# Substitutions in an Antibody Fv Facing a Phage Head-Tail Adaptor

## The target and its site

The target is a phage head-tail adaptor from Corynebacterium, from a family of proteins that help join a phage's capsid to its tail. The sequence may be one domain of it.

Target: MIFTERITILRARIVDGEYGGKEEDWTNPVEIPVTFPVSVQPVGSEETESAASHQVSDKWRVFSEPPNLIEELRPTDRVRVDTWGGIELDVAARPLHWRTEFLAHTECDLEVIRGARRN

The binder is an antibody Fv with a heavy chain (HC) and a light chain (LC), each numbered sequentially from its first residue.

Starting binder, HC then LC: VH: QVQLQESGGGLVQPRGSLKLSCAASGFTFSDYEMNWVRQAPGKGLEWVARILDKKLEYATYYADSVRDRFTISRDDSQSMLYLQMNNLKTEDTGIYYCVRQNYGGGMDYWGQGTTLTVSS VL: DIQLTQSPSSLAVSAGEKVTMNCKSSQNGALALIVLLLTAWYRQKPGQSPKLLIYWLSNRYSGVPDRFTGSGSGTDFTLTISSVQAEDLAVYYCKQGLRNYTFGGGTKLEIK

Structures and binding outcomes alike were computed, not measured.

The target's site combined strands (T4 to T8, E31, P33, V40 to P42, W60, R80, G86, I87) with loops (V34, T35, D58, D82 to G85, N119). It offered greasy surface around W60, W84 and I87, and charge at E5, R6, R80 and D82. In the starting model, LC L31 and I34 lay against the two tryptophans, LC R99 formed a salt bridge with E5, and HC L56 rested on R6 and D82. Each variant below was compared with the incumbent, the best design so far.

## LC L31→Y/R99→T

This pair of CDR mutations was predicted to improve binding, and the variant became the incumbent. LC L31 had touched the target's W60 and W84; Y31 kept both and added P42. LC T99 gave up the salt bridge with E5 for faint contact with T83 and W84. HC Y103 gained a hydrogen bond to D82. An aromatic ring probably suits the tryptophan-proline surface, but the two mutations were not separated.

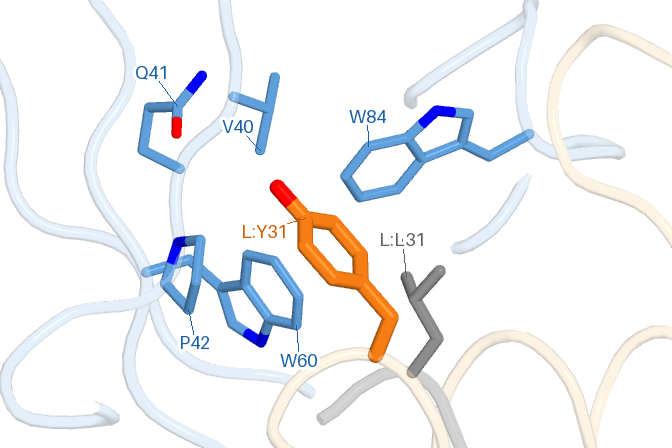
LC L31→Y: old side chain gray, new one orange, target residues V40, Q41, P42, W60 and W84 blue. Throughout, dashed lines are the polar contacts of just the one model drawn; the description keeps to bonds found in a majority of the models.

## HC N102→E/LC L38→Y

This double variant fell far behind in the prediction, so the incumbent stayed. HC N102 had only grazed the target's R118 and N119, while LC L38 lay against W84, G85 and I87. With both mutations, the model found no reliable placement for either residue. Tyrosine's extra bulk and polar hydroxyl may have suited L38's nonpolar setting poorly, though the share owed to E102 is unknown.

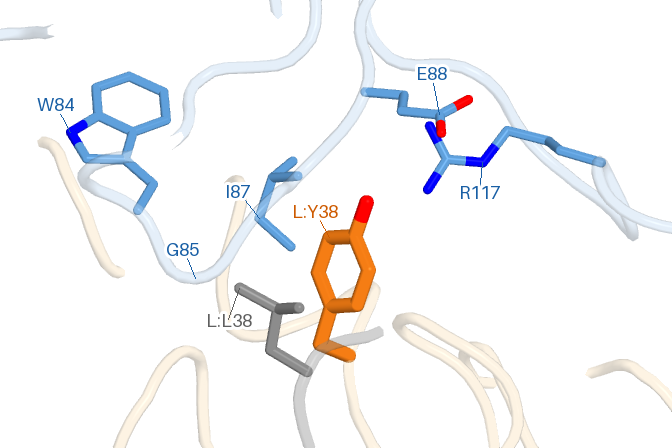
LC L38→Y beside target residues W84, G85, I87, E88 and R117.

## LC G29→A

Adding one methyl group in CDR-L1 was predicted to impair binding, and the incumbent was kept. G29 had skimmed the target's H54, Q55 and V56; A29 had no dependable modelled position. Glycine has no side chain, so even a small addition may have been unwelcome here.

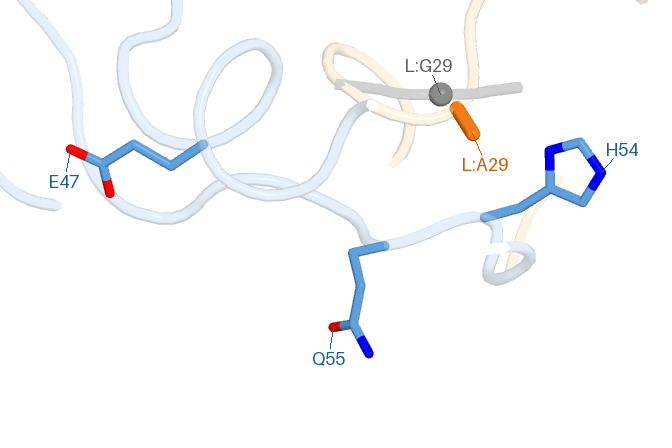
LC G29→A beside target residues E47, H54 and Q55.

## LC G97→N

This CDR-L3 variant outperformed the incumbent in silico and replaced it. G97 had made no lasting contact with the target; N97 made slight ones with T83, W84 and G85. Elsewhere, the backbone of HC L56 gained a hydrogen bond to R6, and HC E57 and A59 settled against T35 and R6. HC Y103, however, lost its contacts with R80 and its hydrogen bond to D82. With gains and losses so mixed, the contacts do not settle why the variant ranked higher.

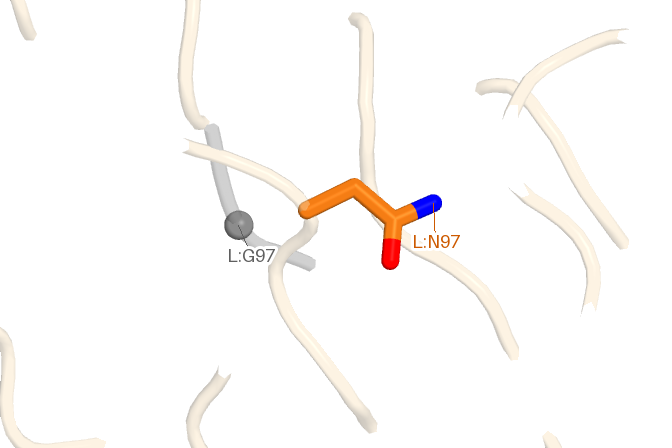
LC G97→N, with no target residue close enough to be drawn.

## HC G104→D

This single CDR-H3 mutation was predicted to be beneficial and was carried forward. Yet G104 and D104 alike made only glancing contact with the target's G85. The change introduced a negative charge, but the listed contacts do not explain the gain.

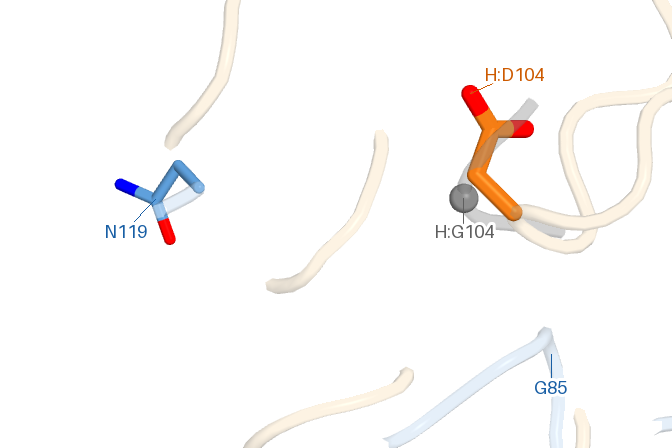
HC G104→D beside target residues G85 and N119.

## HC L56→E

This CDR-H2 variant was predicted to diminish binding severely, leaving the incumbent in place. L56 had rested on the target's D82 while its backbone hydrogen-bonded to R6. E56 kept that backbone bond, touched R6 and gained a hydrogen bond to T8, and HC D104 formed a salt bridge with R118. Even so, the variant failed to keep pace. A plausible cost was replacing a nonpolar side chain with a charged one near the like-charged D82.

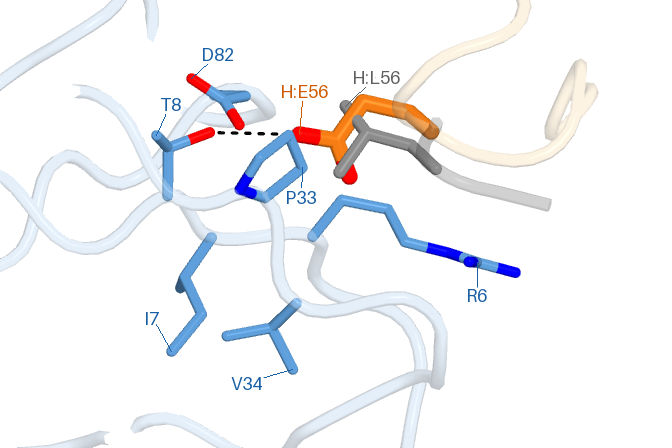
HC L56→E beside target residues R6, I7, T8, P33, V34 and D82.

## LC G29→Y

A much larger side chain at LC 29 was predicted to be strongly deleterious, and the incumbent stood. G29 had lightly touched the target's Q55; Y29 held no steady contact at all. LC Y31 also lost its hydrogen bond to the backbone of V40, and LC L38 moved off G85 and onto I87. New contacts from HC R50 to T83 and from LC N97 to G85 did not compensate. Together with alanine's poorer showing, this suggests that the position has little tolerance for added bulk.

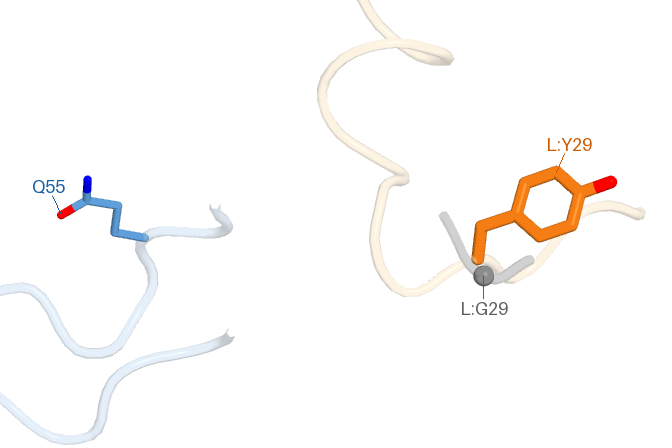
LC G29→Y beside target residue Q55.

## HC E57→I/D104→G

This double variant came out behind in the prediction and was not adopted. At HC 57, isoleucine rested against the target's T35 just as glutamate had. At HC 104, the mutation restored the original glycine, with the same faint contact to G85. HC K55 gained a salt bridge with E31 but also sat near the like-charged R80. Losing D104 may account for some of the drop, since adding it alone had ranked higher; the effect of I57 was not isolated.

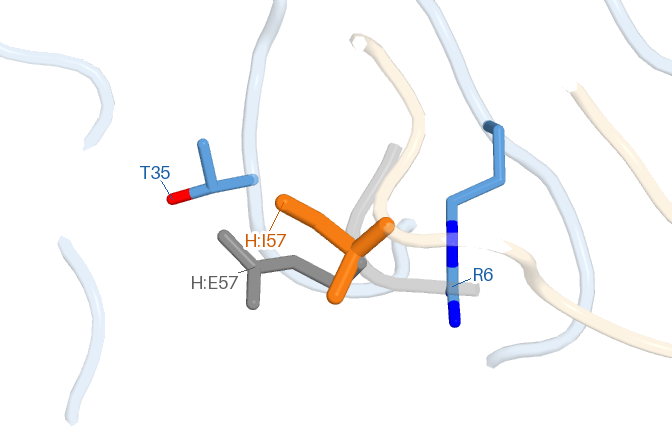
HC E57→I beside target residues R6 and T35.

## LC A30→Y/A32→Y

Two tyrosines placed in CDR-L1 were predicted to impair binding by a wide margin, so the incumbent remained. Y30 touched the target's P42, as A30 had. Y32 added only slight contact with S53, H54 and Q55, where A32 had none that lasted. HC R50 gained a hydrogen bond to the backbone of D82, yet the ranking still fell. The likely lesson is that bulk adds little when it brings few new contacts, although either tyrosine could have done the harm.

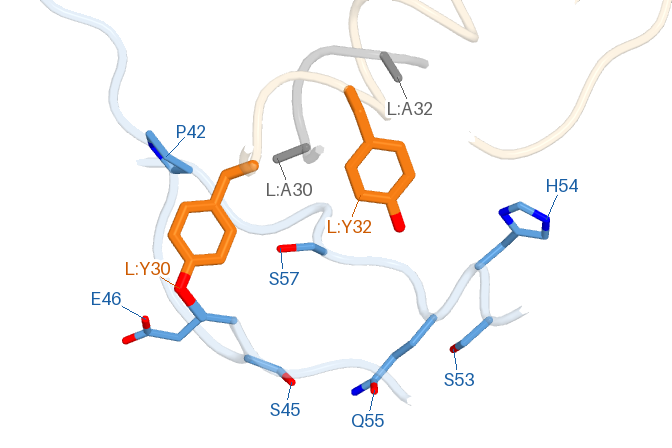
LC A30→Y/A32→Y beside target residues P42, S45, E46, S53, H54, Q55 and S57.

## LC Y31→F

Removing this tyrosine's hydroxyl was predicted to be neutral, and the incumbent was retained. Y31 had hydrogen-bonded to the backbone of the target's V40 while lying against P42, W60 and W84. F31 lost the hydrogen bond but kept all three of the other contacts. The aromatic ring therefore appears to matter more here than the hydroxyl.

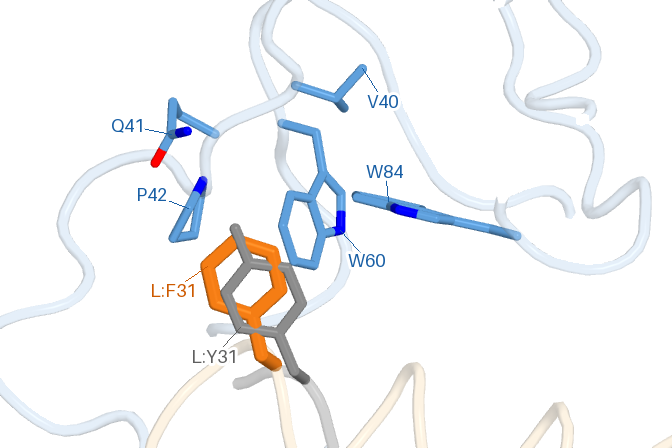
LC Y31→F beside target residues V40, Q41, P42, W60 and W84.

## HC A59→S/Y103→Q

This pair underperformed the incumbent in silico and was set aside. S59 kept A59's contact with the target's R6 and added a hydrogen bond to it. Q103 lost the backbone-to-backbone hydrogen bond that Y103 had shared with G86, and only brushed R80, G85 and G86. Loss of the aromatic ring at HC 103 is a reasonable suspect, but the pair does not prove it.

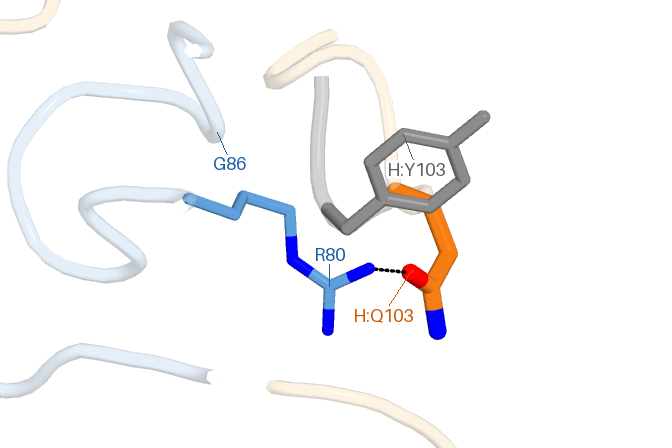
HC Y103→Q beside target residues R80 and G86.

## LC I34→A

Trimming this CDR-L1 side chain was predicted to weaken binding greatly, and the incumbent held. Both I34 and A34 touched the target's W60 and W84, so the list of neighbors hid the difference. Alanine is smaller and probably covered less of that greasy surface. LC T99 also lost its contact with E5, while new contacts from LC L33, L38 and N97 did not make up the shortfall.

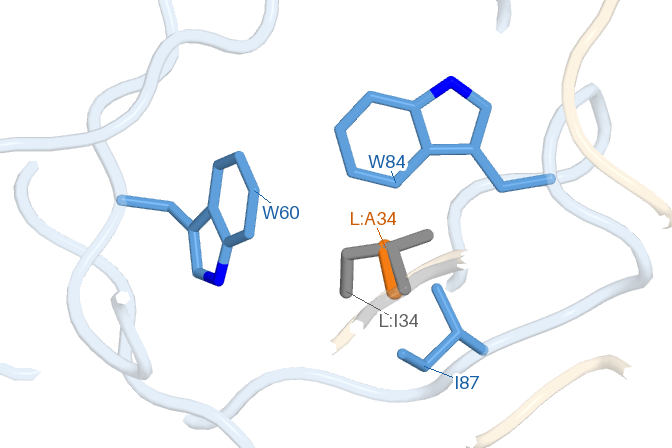
LC I34→A beside target residues W60, W84 and I87.

## HC L56→Q/LC T99→I

This cross-chain pair fell far behind in the prediction, and the incumbent was unchanged. Neither new residue could be placed with confidence. HC L56 had rested on the target's D82, with its backbone bonded to R6. LC T99 had hydrogen-bonded to E5 and W84, and its backbone had paired with T83. Isoleucine's side chain cannot form hydrogen bonds, and glutamine is polar where leucine was not. Either change could have contributed. Q56 carries no charge, so repulsion from D82 may not be the only problem with polar residues at HC 56.

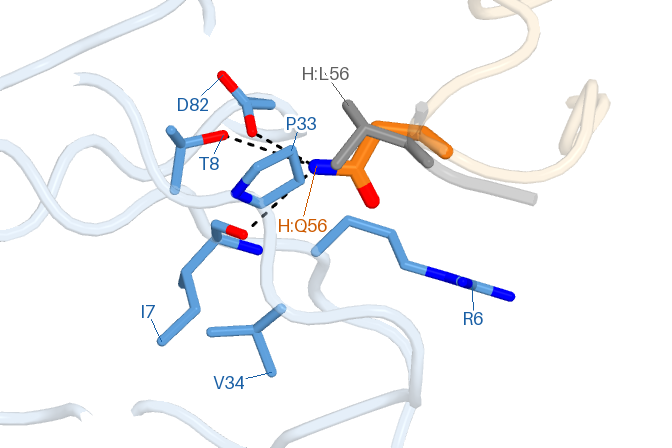
HC L56→Q beside target residues R6, I7, T8, P33, V34 and D82.

## HC Q101→F/M107→F

Two phenylalanines in CDR-H3 came out ahead in the prediction, and this variant became the incumbent. Q101 had made no steady contact with the target, whereas F101 lay against G85. Position 107 had no lasting contact before or after. HC Y103 regained its hydrogen bond to D82 and touched G85, while LC W56 lost a hydrogen bond to the backbone of G85. F101's new nonpolar contact is the more visible candidate for the gain, though F107 was never tested apart from it.

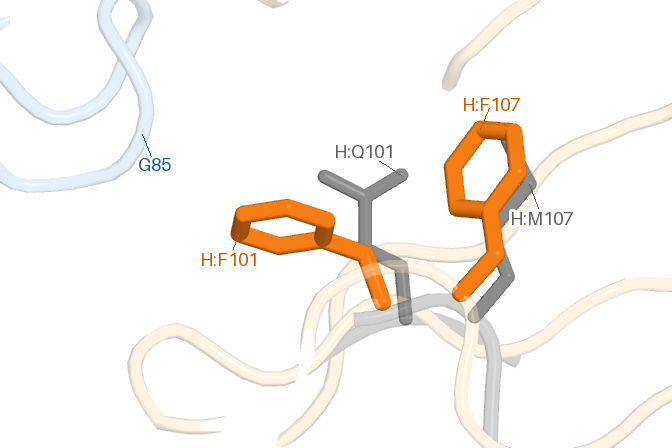
HC Q101→F/M107→F beside target residue G85.

## HC Y103→D

This lone mutation was predicted to be deleterious, so the incumbent stayed. Y103 had touched the target's R80, D82, G85 and G86 and hydrogen-bonded to D82. D103 retained only a light touch on G85. The small, negatively charged side chain probably could not replace the broad contact of the ring.

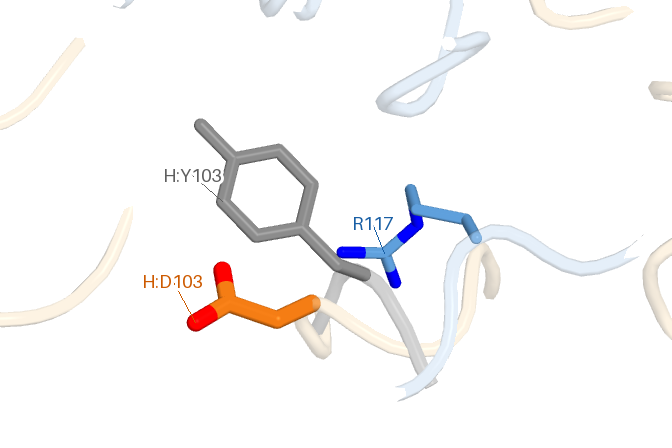
HC Y103→D, with the old binder laid onto the new pose, beside target residue R117.

## LC N59→I

Exchanging a polar for a nonpolar residue in CDR-L2 was predicted to leave binding about the same, and the incumbent was kept. N59 had made only slight contact with the target's N119, and I59 made none that lasted. With so little at stake in the contacts, a neutral result is unsurprising.

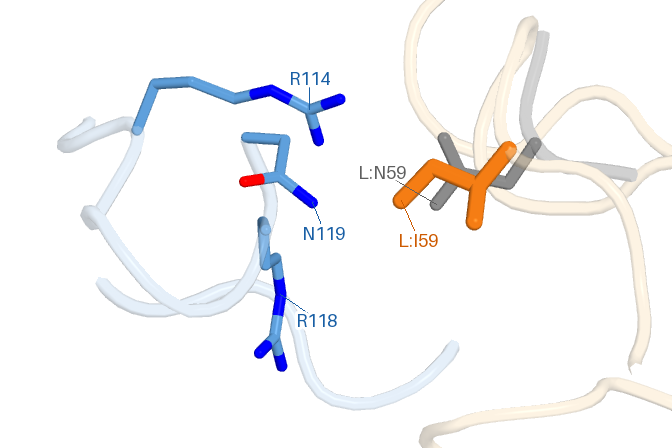
LC N59→I beside target residues R114, R118 and N119.

## HC Y103→P/LC T99→R

This pair was predicted to impair binding heavily and was rejected. P103 kept only faint contact with the target's G85, losing the tyrosine's contacts with R80, D82 and G86. R99 recovered a salt bridge with E5 and kept the backbone pairing with T83, but lost the hydrogen bond to W84. The salt bridge evidently did not offset the pair's combined cost, which probably included the missing ring.

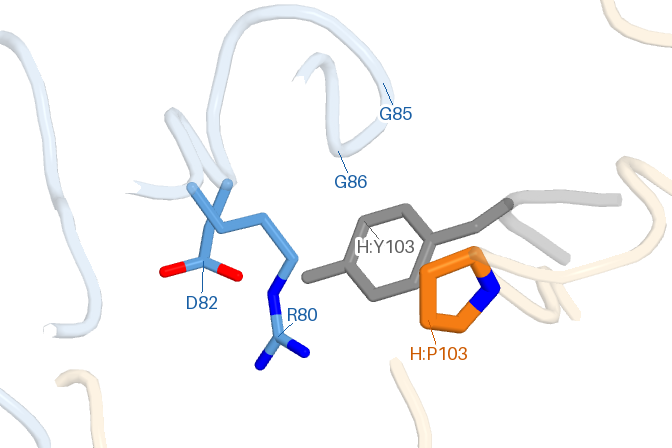
HC Y103→P beside target residues R80, D82, G85 and G86.

## The overall best design

The HC Q101→F/M107→F variant finished as the overall best, predicted to bind far better than the starting design. It also carried LC L31→Y, R99→T and G97→N, and HC G104→D.

Final binder, HC then LC: VH: QVQLQESGGGLVQPRGSLKLSCAASGFTFSDYEMNWVRQAPGKGLEWVARILDKKLEYATYYADSVRDRFTISRDDSQSMLYLQMNNLKTEDTGIYYCVRFNYDGGFDYWGQGTTLTVSS VL: DIQLTQSPSSLAVSAGEKVTMNCKSSQNGAYALIVLLLTAWYRQKPGQSPKLLIYWLSNRYSGVPDRFTGSGSGTDFTLTISSVQAEDLAVYYCKQNLTNYTFGGGTKLEIK

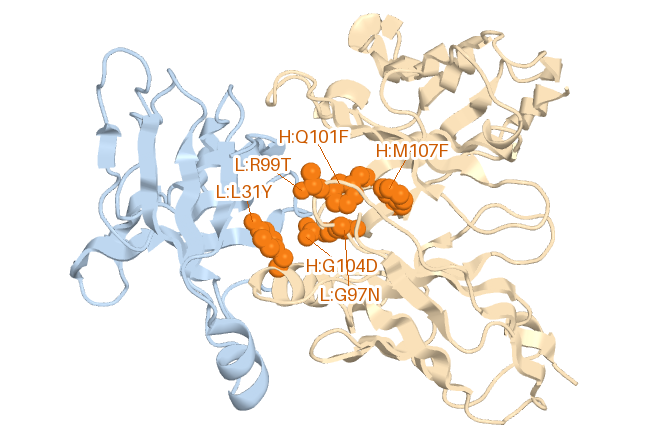
The whole final complex, with the target pale blue, the binder pale orange and side chains that differ from the start shown as orange spheres.

## What this target wants from a binder

The predictions favor a nonpolar and aromatic core on the light chain. Position 34 needs isoleucine's bulk against the target's W60 and W84; position 31 needs an aromatic ring, with or without a hydroxyl. Leucine at 38 is the safer choice, though its only replacement was tested in a pair. Threonine at 99 bonds with E5 and W84, but every change there was also paired. Asparagine at 97 helped for reasons the contacts leave unclear.

On the heavy chain, the predictions favor leucine at 56, near R6 and D82, and tyrosine at 103, which reaches R80, D82, G85 and G86. Aspartate at 104 was favored without a clear contact-based reason. Phenylalanine at 101 offers a plausible contact with G85, its credit shared with F107.

What to avoid follows from the same comparisons: polar replacements at HC 56, loss of the ring at HC 103, trimming at LC 34 and any side chain at LC 29. LC 59 appears tolerant. More broadly, a new hydrogen bond or salt bridge did not guarantee a better prediction; it had to come without sacrificing the contacts already in place.